Changing a minibinder against a Pasteurellaceae DUF5374 protein

The target is a DUF5374 domain-containing protein from Pasteurellaceae.

Target sequence: MINPIQKAESFSSVMIALMIFSLLYLSYSQWQSKQNQRSNFLYQQKQALQIAENQISLQMANHACEKSILRNGLRFDIACSQQQIKVNFPLGEVIIR

Starting binder: NEIELEDDDIEVELNGPVNKEQIELIKKAARMYRELNGGSVKVEIKAPFPFADEDGEDFFKKFFKKLKKFIKKHPKYLKKFFKKLFGQ

Computed backbone of the complex, before any changes:
Amino acid sequence: MINPIQKAESFSSVMIALMIFSLLYLSYSQWQSKQNQRSNFLYQQKQALQIAENQISLQMANHACEKSILRNGLRFDIACSQQQIKVNFPLGEVIIR
Amino acid sequence: NEIELEDDDIEVELNGPVNKEQIELIKKAARMYRELNGGSVKVEIKAPFPFADEDGEDFFKKFFKKLKKFIKKHPKYLKKFFKKLFGQ
């Protein structure tokens, strides 16, 4: 095809293409970031629930709760009382009462 | 964001994402705590920021819905775009 001259429509087409791809990329990036946050929260929540089970088991055996646990590079803080067990993890907390 | 179990003396309240595995872990922890202390058990799971239902999929749905409307309104721009981009 020998058509060396393109009018303003070539510029408009490129502008529209850039806008569409930019919006798609931003939408995908935001979605991916949200999914990563959800995955991190679910992982930490699972660990916190397992820690809470362990602390309940310690209390059943008449042992004091631990105060802090490092697991997989994450710090979990535990507060046991007669009314509740609270496990803090980086992205949230679990309270059983 | 409240999930009630079949067991009337166990209540679960959460403001974050959950899956079936997490629900089973919550049930297990709640039953163990009930065995230890008796009575009703409430499990609360709190996140420091909202994981609103509009996040991931709702945002993506809204974007594609807007894109559909734009395509309907400007179909020839899209044809020119694909022709320029793919040499067709």

All structures and binding outcomes here are computed predictions, not laboratory measurements.

1. Does p.Ile45Phe with p.Asp55Pro raise, lower or preserve binding relative to the parent, the best design so far? The binder's strand residue Ile45 touches target Phe41, Gln45 and Val94, while its loop residue Asp55 has no steady partner. The pair lowers predicted binding and is dropped. Phe45 trades target Phe41 for Leu49, and Pro55 grazes target Trp31 and Gln35. A bulkier strand residue or a stiffer loop could be responsible.

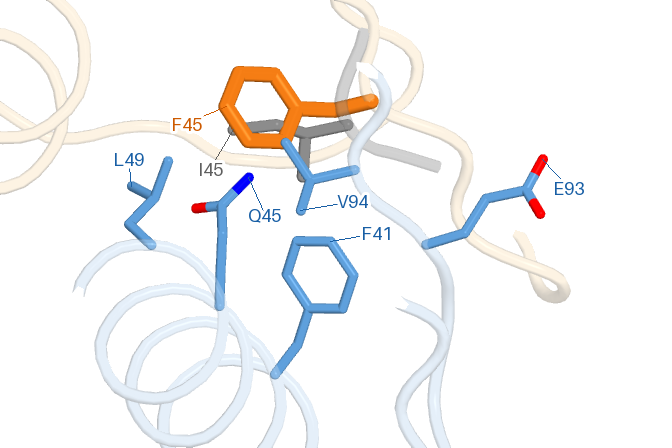
p.Ile45Phe, old side chain gray and new orange, with target Phe41, Gln45, Leu49 and Val94 in blue. In every panel, a dashed line is a polar contact in that particular model; the description keeps to bonds found in a majority of the models.

2. Is it true that p.Leu36Lys, where the binder's first helix meets target Ile56, Gln59 and Met60, boosts affinity? No, predicted affinity stays level, so the parent stands. Lys36 keeps those contacts and adds a hydrogen bond to target Gln59. Its long hydrocarbon stem probably substitutes for leucine.

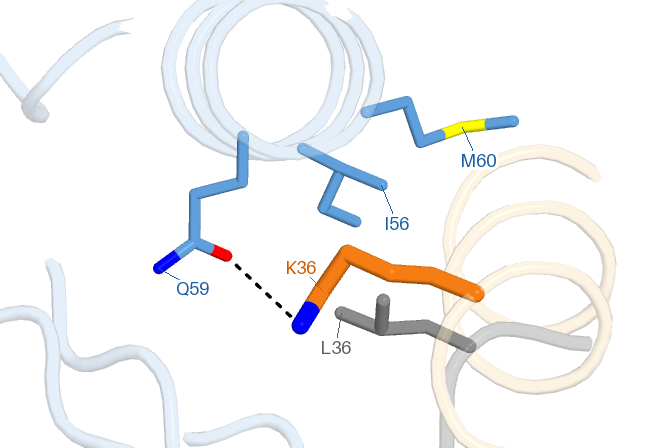
p.Leu36Lys beside target Ile56, Gln59 and Met60.

3. How does p.Ala29Arg, at a first-helix position just brushing target Glu53, Ile56 and Ile96, compare with the parent? This candidate is predicted to bind far more weakly and is discarded. It cannot be placed reliably on the target. Arginine probably needs more room than this site offers, despite the nearby negative charge.

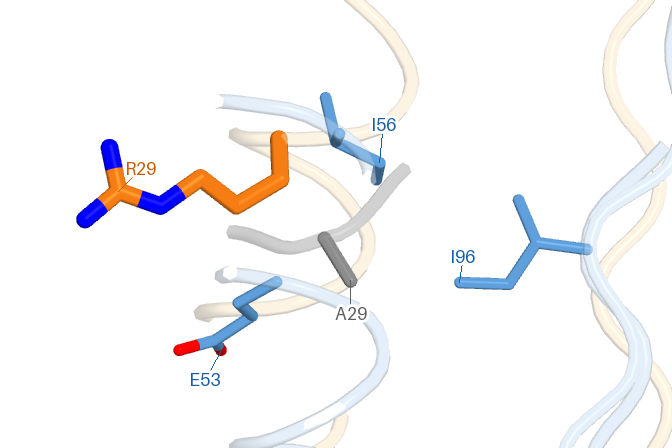
p.Ala29Arg with target Glu53, Ile56 and Ile96.

4. What should we expect from p.Phe49His with p.Lys80Arg? The binder's loop residue Phe49 rests on target Gln37, and its third-helix Lys80 forms a salt bridge with target Glu9. Predicted binding is unchanged, and neither change is kept. Neither new residue holds a steady contact, while binder Phe59 gains one with target Tyr28. The lost interactions may contribute little.

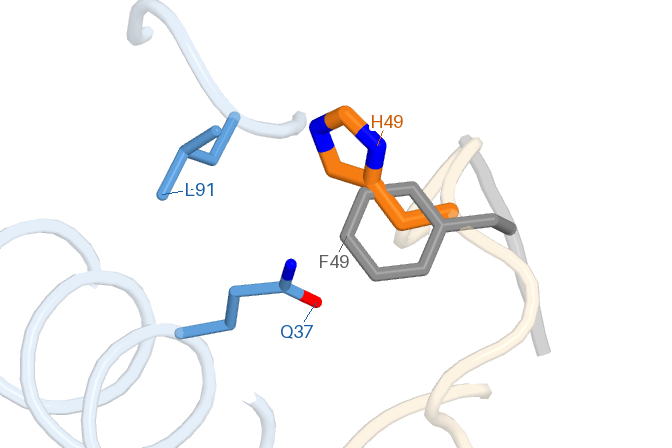
p.Phe49His near target Gln37 and Leu91.

5. Does p.Glu44Asn strengthen, weaken or preserve binding? In the binder's second strand, Glu44 pairs backbones with target Ile95 and forms a salt bridge with target Arg97. The change preserves predicted binding and is not adopted. The salt bridge disappears, as does binder Phe63's contact with target Leu23, but the backbone hydrogen bond survives and may matter more.

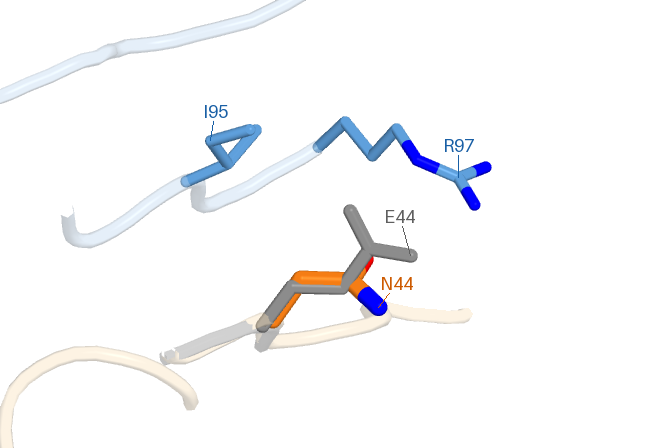
p.Glu44Asn alongside target Ile95 and Arg97.

6. Would p.Leu36Lys with p.Phe81Ser boost affinity? Binder Leu36 lies against target Ile56, Gln59 and Met60, and third-helix Phe81 against target Ala17. No, computed affinity stays level and the parent remains. Lys36 again adds a hydrogen bond to target Gln59, Ser81 touches target Ile16, and binder Leu85 takes over Ala17. Such rearrangement may compensate for the missing ring.

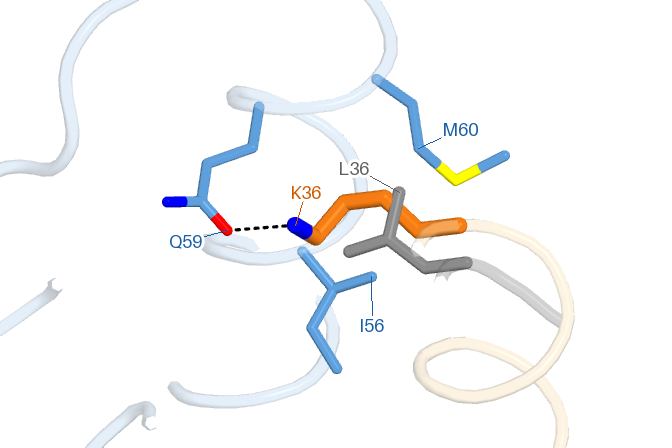
p.Leu36Lys among target Ile56, Gln59 and Met60.

7. How does a candidate with p.Tyr33Leu and p.Ile45Met bind? First-helix Tyr33 contacts target Ile56, Ile85, Ile96 and Arg97 and hydrogen-bonds to the target's Gln83 backbone; binder Ile45 touches target Phe41, Gln45 and Val94. It is modelled to bind more weakly than the parent and is set aside. Leu33 retains only target Ile96 and Arg97, while Met45 exchanges target Phe41 for Leu49. Losing tyrosine's reach and hydroxyl is a plausible cost, but either change could be responsible.

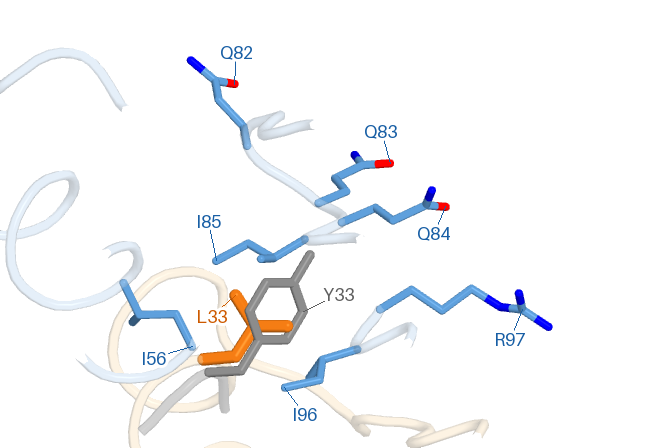
p.Tyr33Leu with target Ile56, Gln83, Ile85, Ile96 and Arg97.

8. What is the expected outcome of p.Ile26Tyr with p.Phe70Tyr? The binder's first-helix Ile26 touches target Leu49, and its second-helix Phe70 has no lasting target contact. Predicted binding is greatly diminished, so both are dropped. Tyr26 keeps Leu49 and hydrogen-bonds to target Gln45, Tyr70 reaches target Ile16 and Ile20, and binder Glu21 loses its packing against target Lys46. These contacts hardly explain so large a fall, though crowding around Tyr26 is possible.

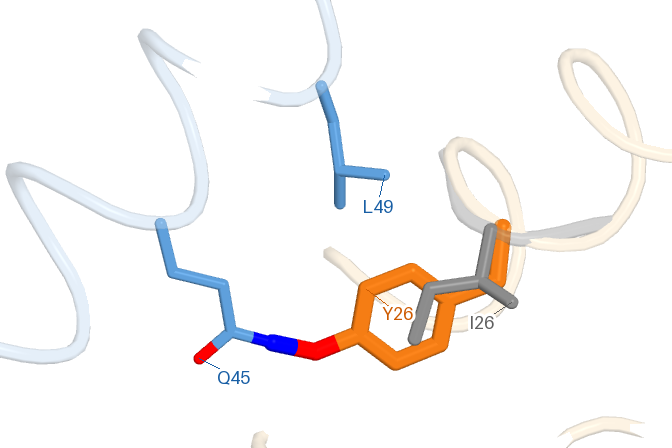
p.Ile26Tyr beside target Gln45 and Leu49.

9. Does p.Phe60Tyr with p.Phe63Trp raise, lower or preserve binding? In the binder's second helix, Phe60 meets target Ser27, and Phe63 meets target Leu23 and Leu24. The pair preserves predicted binding, leaving the parent in place. Tyr60 only skims target Tyr28, and Trp63 rests on target Leu24. This surface seems to accept different aromatic shapes.

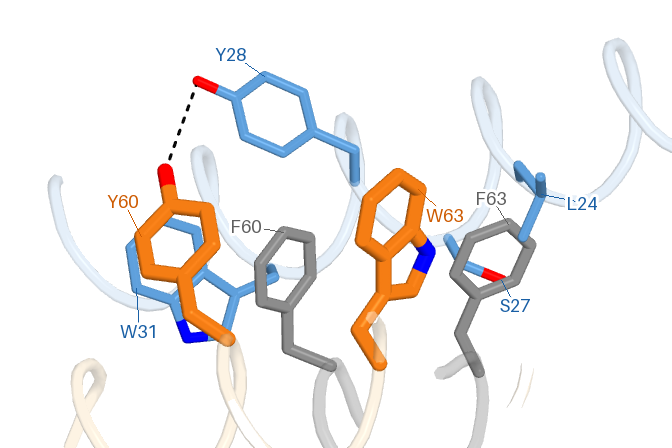
p.Phe60Tyr and p.Phe63Trp near target Leu24, Ser27, Tyr28 and Trp31, with the old binder overlaid on the new pose.

10. Is it true that p.Ile45Tyr with p.Phe81Met increases affinity? Binder Ile45 contacts target Phe41, Gln45 and Val94, and binder Phe81 contacts target Ala17. No, predicted affinity goes down, and the candidate is dropped. Tyr45 keeps the same partners, Met81 shifts to target Ser13 and Ile16, and binder Lys46 stops packing against target Glu93. Every Ile45 replacement so far has accompanied a decline, suggesting that compact, strand-favoring isoleucine fits best, although none was made alone.

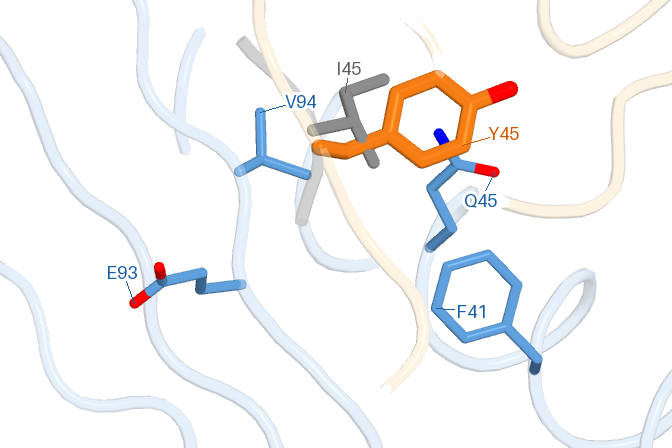
p.Ile45Tyr with target Phe41, Gln45, Glu93 and Val94.

11. How does p.Lys46Arg compare with the parent, whose second-strand Lys46 lies against target Glu93 and pairs with its backbone? It is predicted to bind about as well and is not kept. Arg46 adds a salt bridge to Glu93 but also approaches the target's positive Arg97, so attraction and repulsion may cancel.

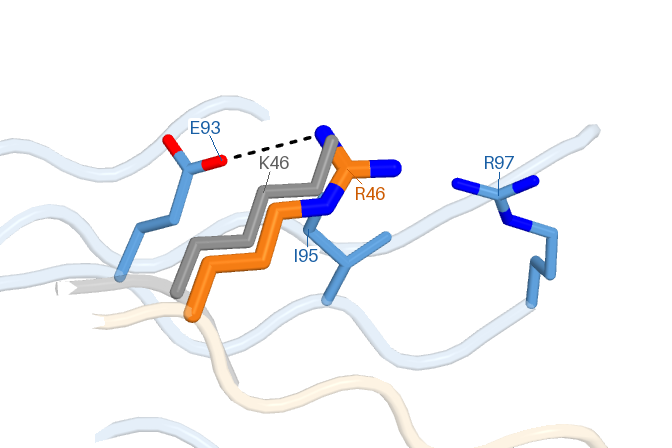
p.Lys46Arg near target Glu93, Ile95 and Arg97.

12. What should we expect from p.Val43Arg, where the binder's second strand rests against target Ile96? Binding is predicted to fall sharply, so valine stays. No dependable bound arrangement emerges. A long, charged side chain probably fits poorly where a small hydrophobic one met isoleucine, and it might disturb the neighboring strand pairing.

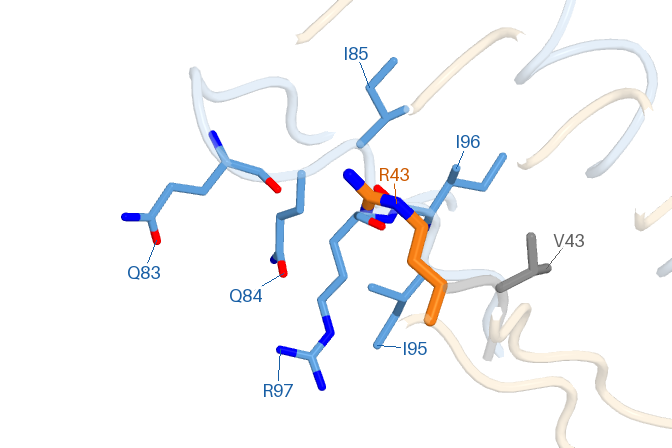
p.Val43Arg overlaid on the parent's pose, with target Ile85, Ile95, Ile96 and Arg97.

13. Does p.Gln22Asn with p.Lys42Glu raise, lower or preserve binding? First-helix Gln22 touches target Leu42 and Lys46 and hydrogen-bonds to target Gln45 and the Leu42 backbone. Second-strand Lys42 pairs backbones with target Arg97, bringing positive charges together. The pair raises predicted binding and gives a new parent. Asn22 keeps the hydrogen bonds, while Glu42 adds a salt bridge to Arg97. Elsewhere, binder Pro17's backbone bonds to target Gln45, and binder Lys46 forms a salt bridge with target Glu93. Turning repulsion into attraction is a plausible explanation, but the shorter Asn22 may also help, and neither change is isolated.

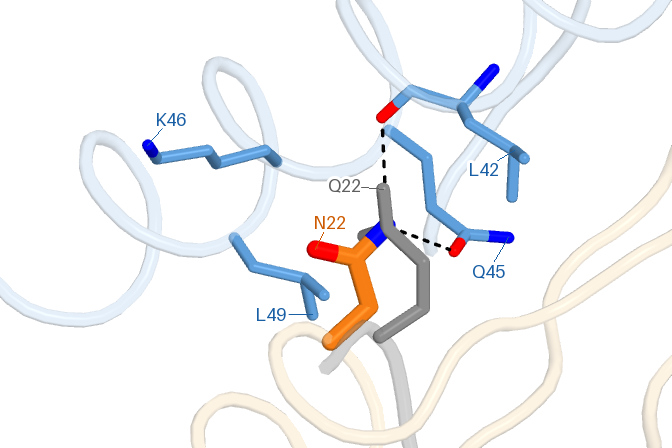
p.Gln22Asn beside target Leu42, Gln45, Lys46 and Leu49.

14. Would p.Phe51Tyr with p.Lys80Arg boost affinity? The binder's loop residue Phe51 touches target Gln37, Arg38 and Phe41, while its Lys80 has no steady partner in this parent. No, modelled affinity stays level, and neither is retained. Tyr51 keeps target Gln37 and Phe41 but loses Arg38, and Arg80 remains unengaged. The added hydroxyl appears to offer little.

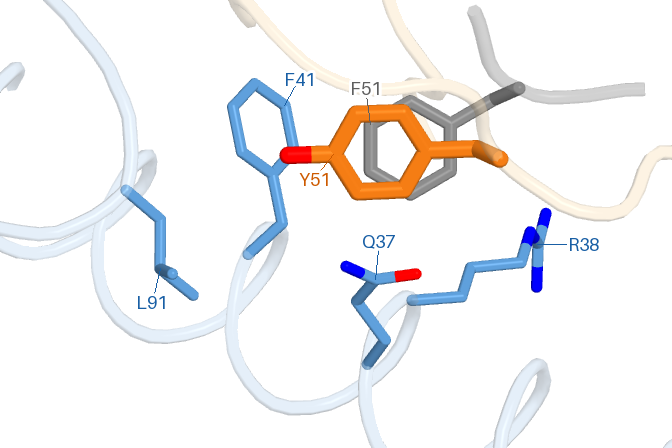
p.Phe51Tyr with target Gln37, Arg38, Phe41 and Leu91.

15. How does p.Pro48Lys compare with the parent, where Pro48 touches target Leu91 from the loop after the second strand? It is predicted to bind more tightly and becomes the parent. Lys48 lies against target Leu91 and Gly92, hydrogen-bonds to target Asn88 and the Phe89 backbone, and pairs backbones with Leu91. Proline lacks a backbone amide hydrogen, so replacing it may extend the strand pairing, while lysine's length reaches additional polar partners.

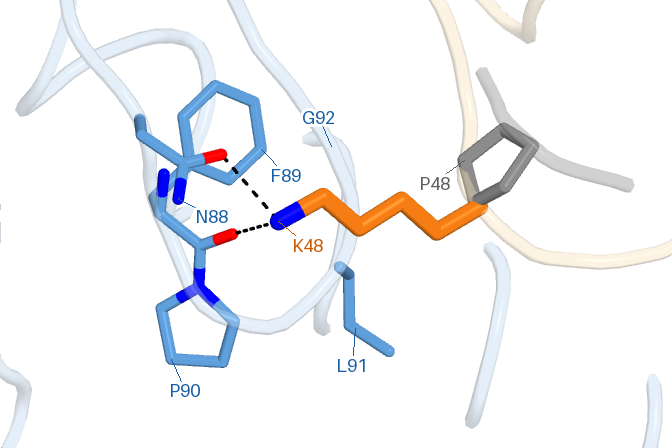
p.Pro48Lys alongside target Asn88, Phe89, Leu91 and Gly92.

16. What is the expected outcome of p.Asn19Thr with p.Asp53Pro? Both lie in binder loops, with Asn19 touching target Leu42 and Asp53 lacking a stable contact. Predicted binding is unchanged, so the parent stays. Thr19 still meets Leu42, and Pro53 finds no partner. Threonine is probably close enough in size to do asparagine's job.

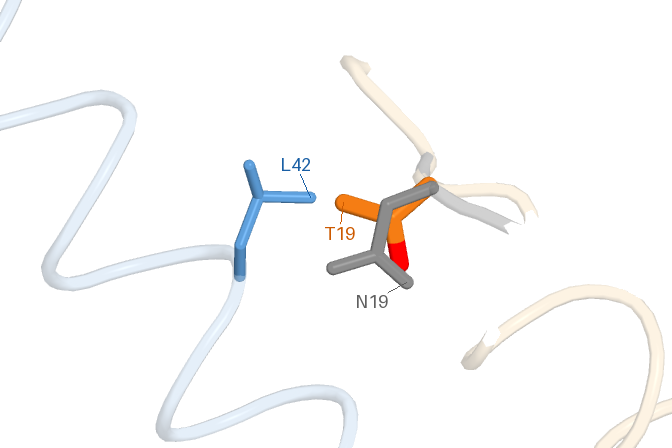
p.Asn19Thr next to target Leu42.

17. Does p.Asp53Pro alone, at that unengaged loop position, raise, lower or preserve binding? It preserves computed binding and is not carried forward. Pro53 makes no steady target contact either, suggesting that neither charge nor flexibility here matters much.

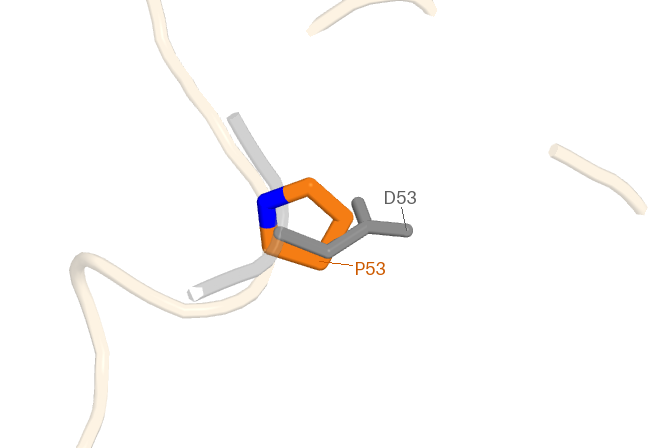
p.Asp53Pro, with no target residue close enough to draw.

18. Is it true that p.Ala29Val with p.Phe51Tyr boosts affinity? Binder Ala29 lightly brushes target Glu53, Ile56 and Ile96, while binder Phe51 now lacks a steady contact. No, predicted affinity stays level, and the parent is retained. Val29 settles against target Glu53 and Ile96, and Tyr51 grazes target Arg38. Binder position 29 apparently has room for valine, though not for arginine.

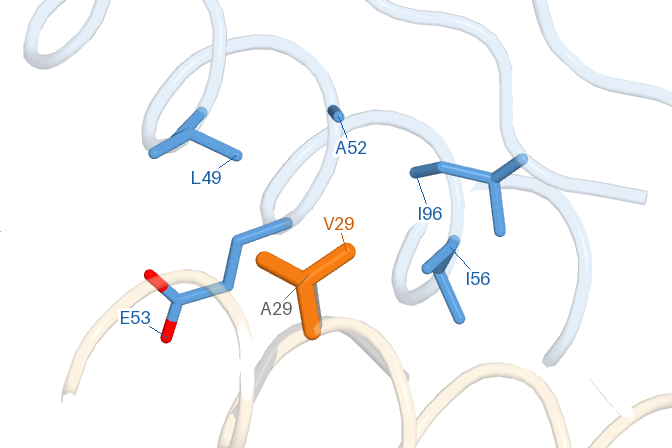
p.Ala29Val among target Leu49, Ala52, Glu53, Ile56 and Ile96.

The best design overall carries p.Gln22Asn, p.Lys42Glu and p.Pro48Lys. It is predicted to bind better than the start, with a confidently modelled interface.

Final binder: NEIELEDDDIEVELNGPVNKENIELIKKAARMYRELNGGSVEVEIKAKFPFADEDGEDFFKKFFKKLKKFIKKHPKYLKKFFKKLFGQ

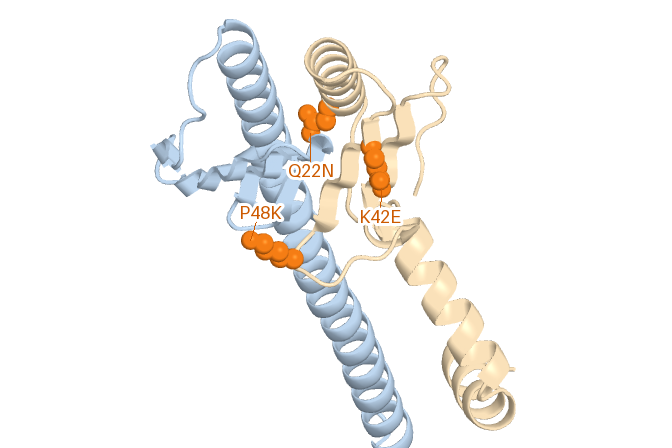
The final complex, target pale blue and binder pale orange, with side chains that differ from the start as orange spheres.

The predictions favor a binder strand that pairs with the target's backbone from Leu91 to Arg97, through binder positions 42, 44, 46 and 48. They prefer lysine to proline at 48. They also favor Glu42, opposite target Arg97, together with Asn22, which hydrogen-bonds to target Leu42 and Gln45. Within the strand, the branched hydrophobic Val43 and Ile45 appear well suited to target Ile96 and Val94.

Beside that strand, the binder's first helix covers target Leu49, Glu53 and Ile56. The favored design has a small residue at 29, an aliphatic Ile26 and a hydrogen-bonding aromatic Tyr33. The binder's later helices, its loop positions 19, 49, 51 and 53, and its position 36 look more tolerant.

Above all, the predictions argue against arginine at binder positions 29 and 43. They also caution against aromatic rings at 26 or 45, methionine at 45 and leucine at 33, although that evidence comes only from paired changes.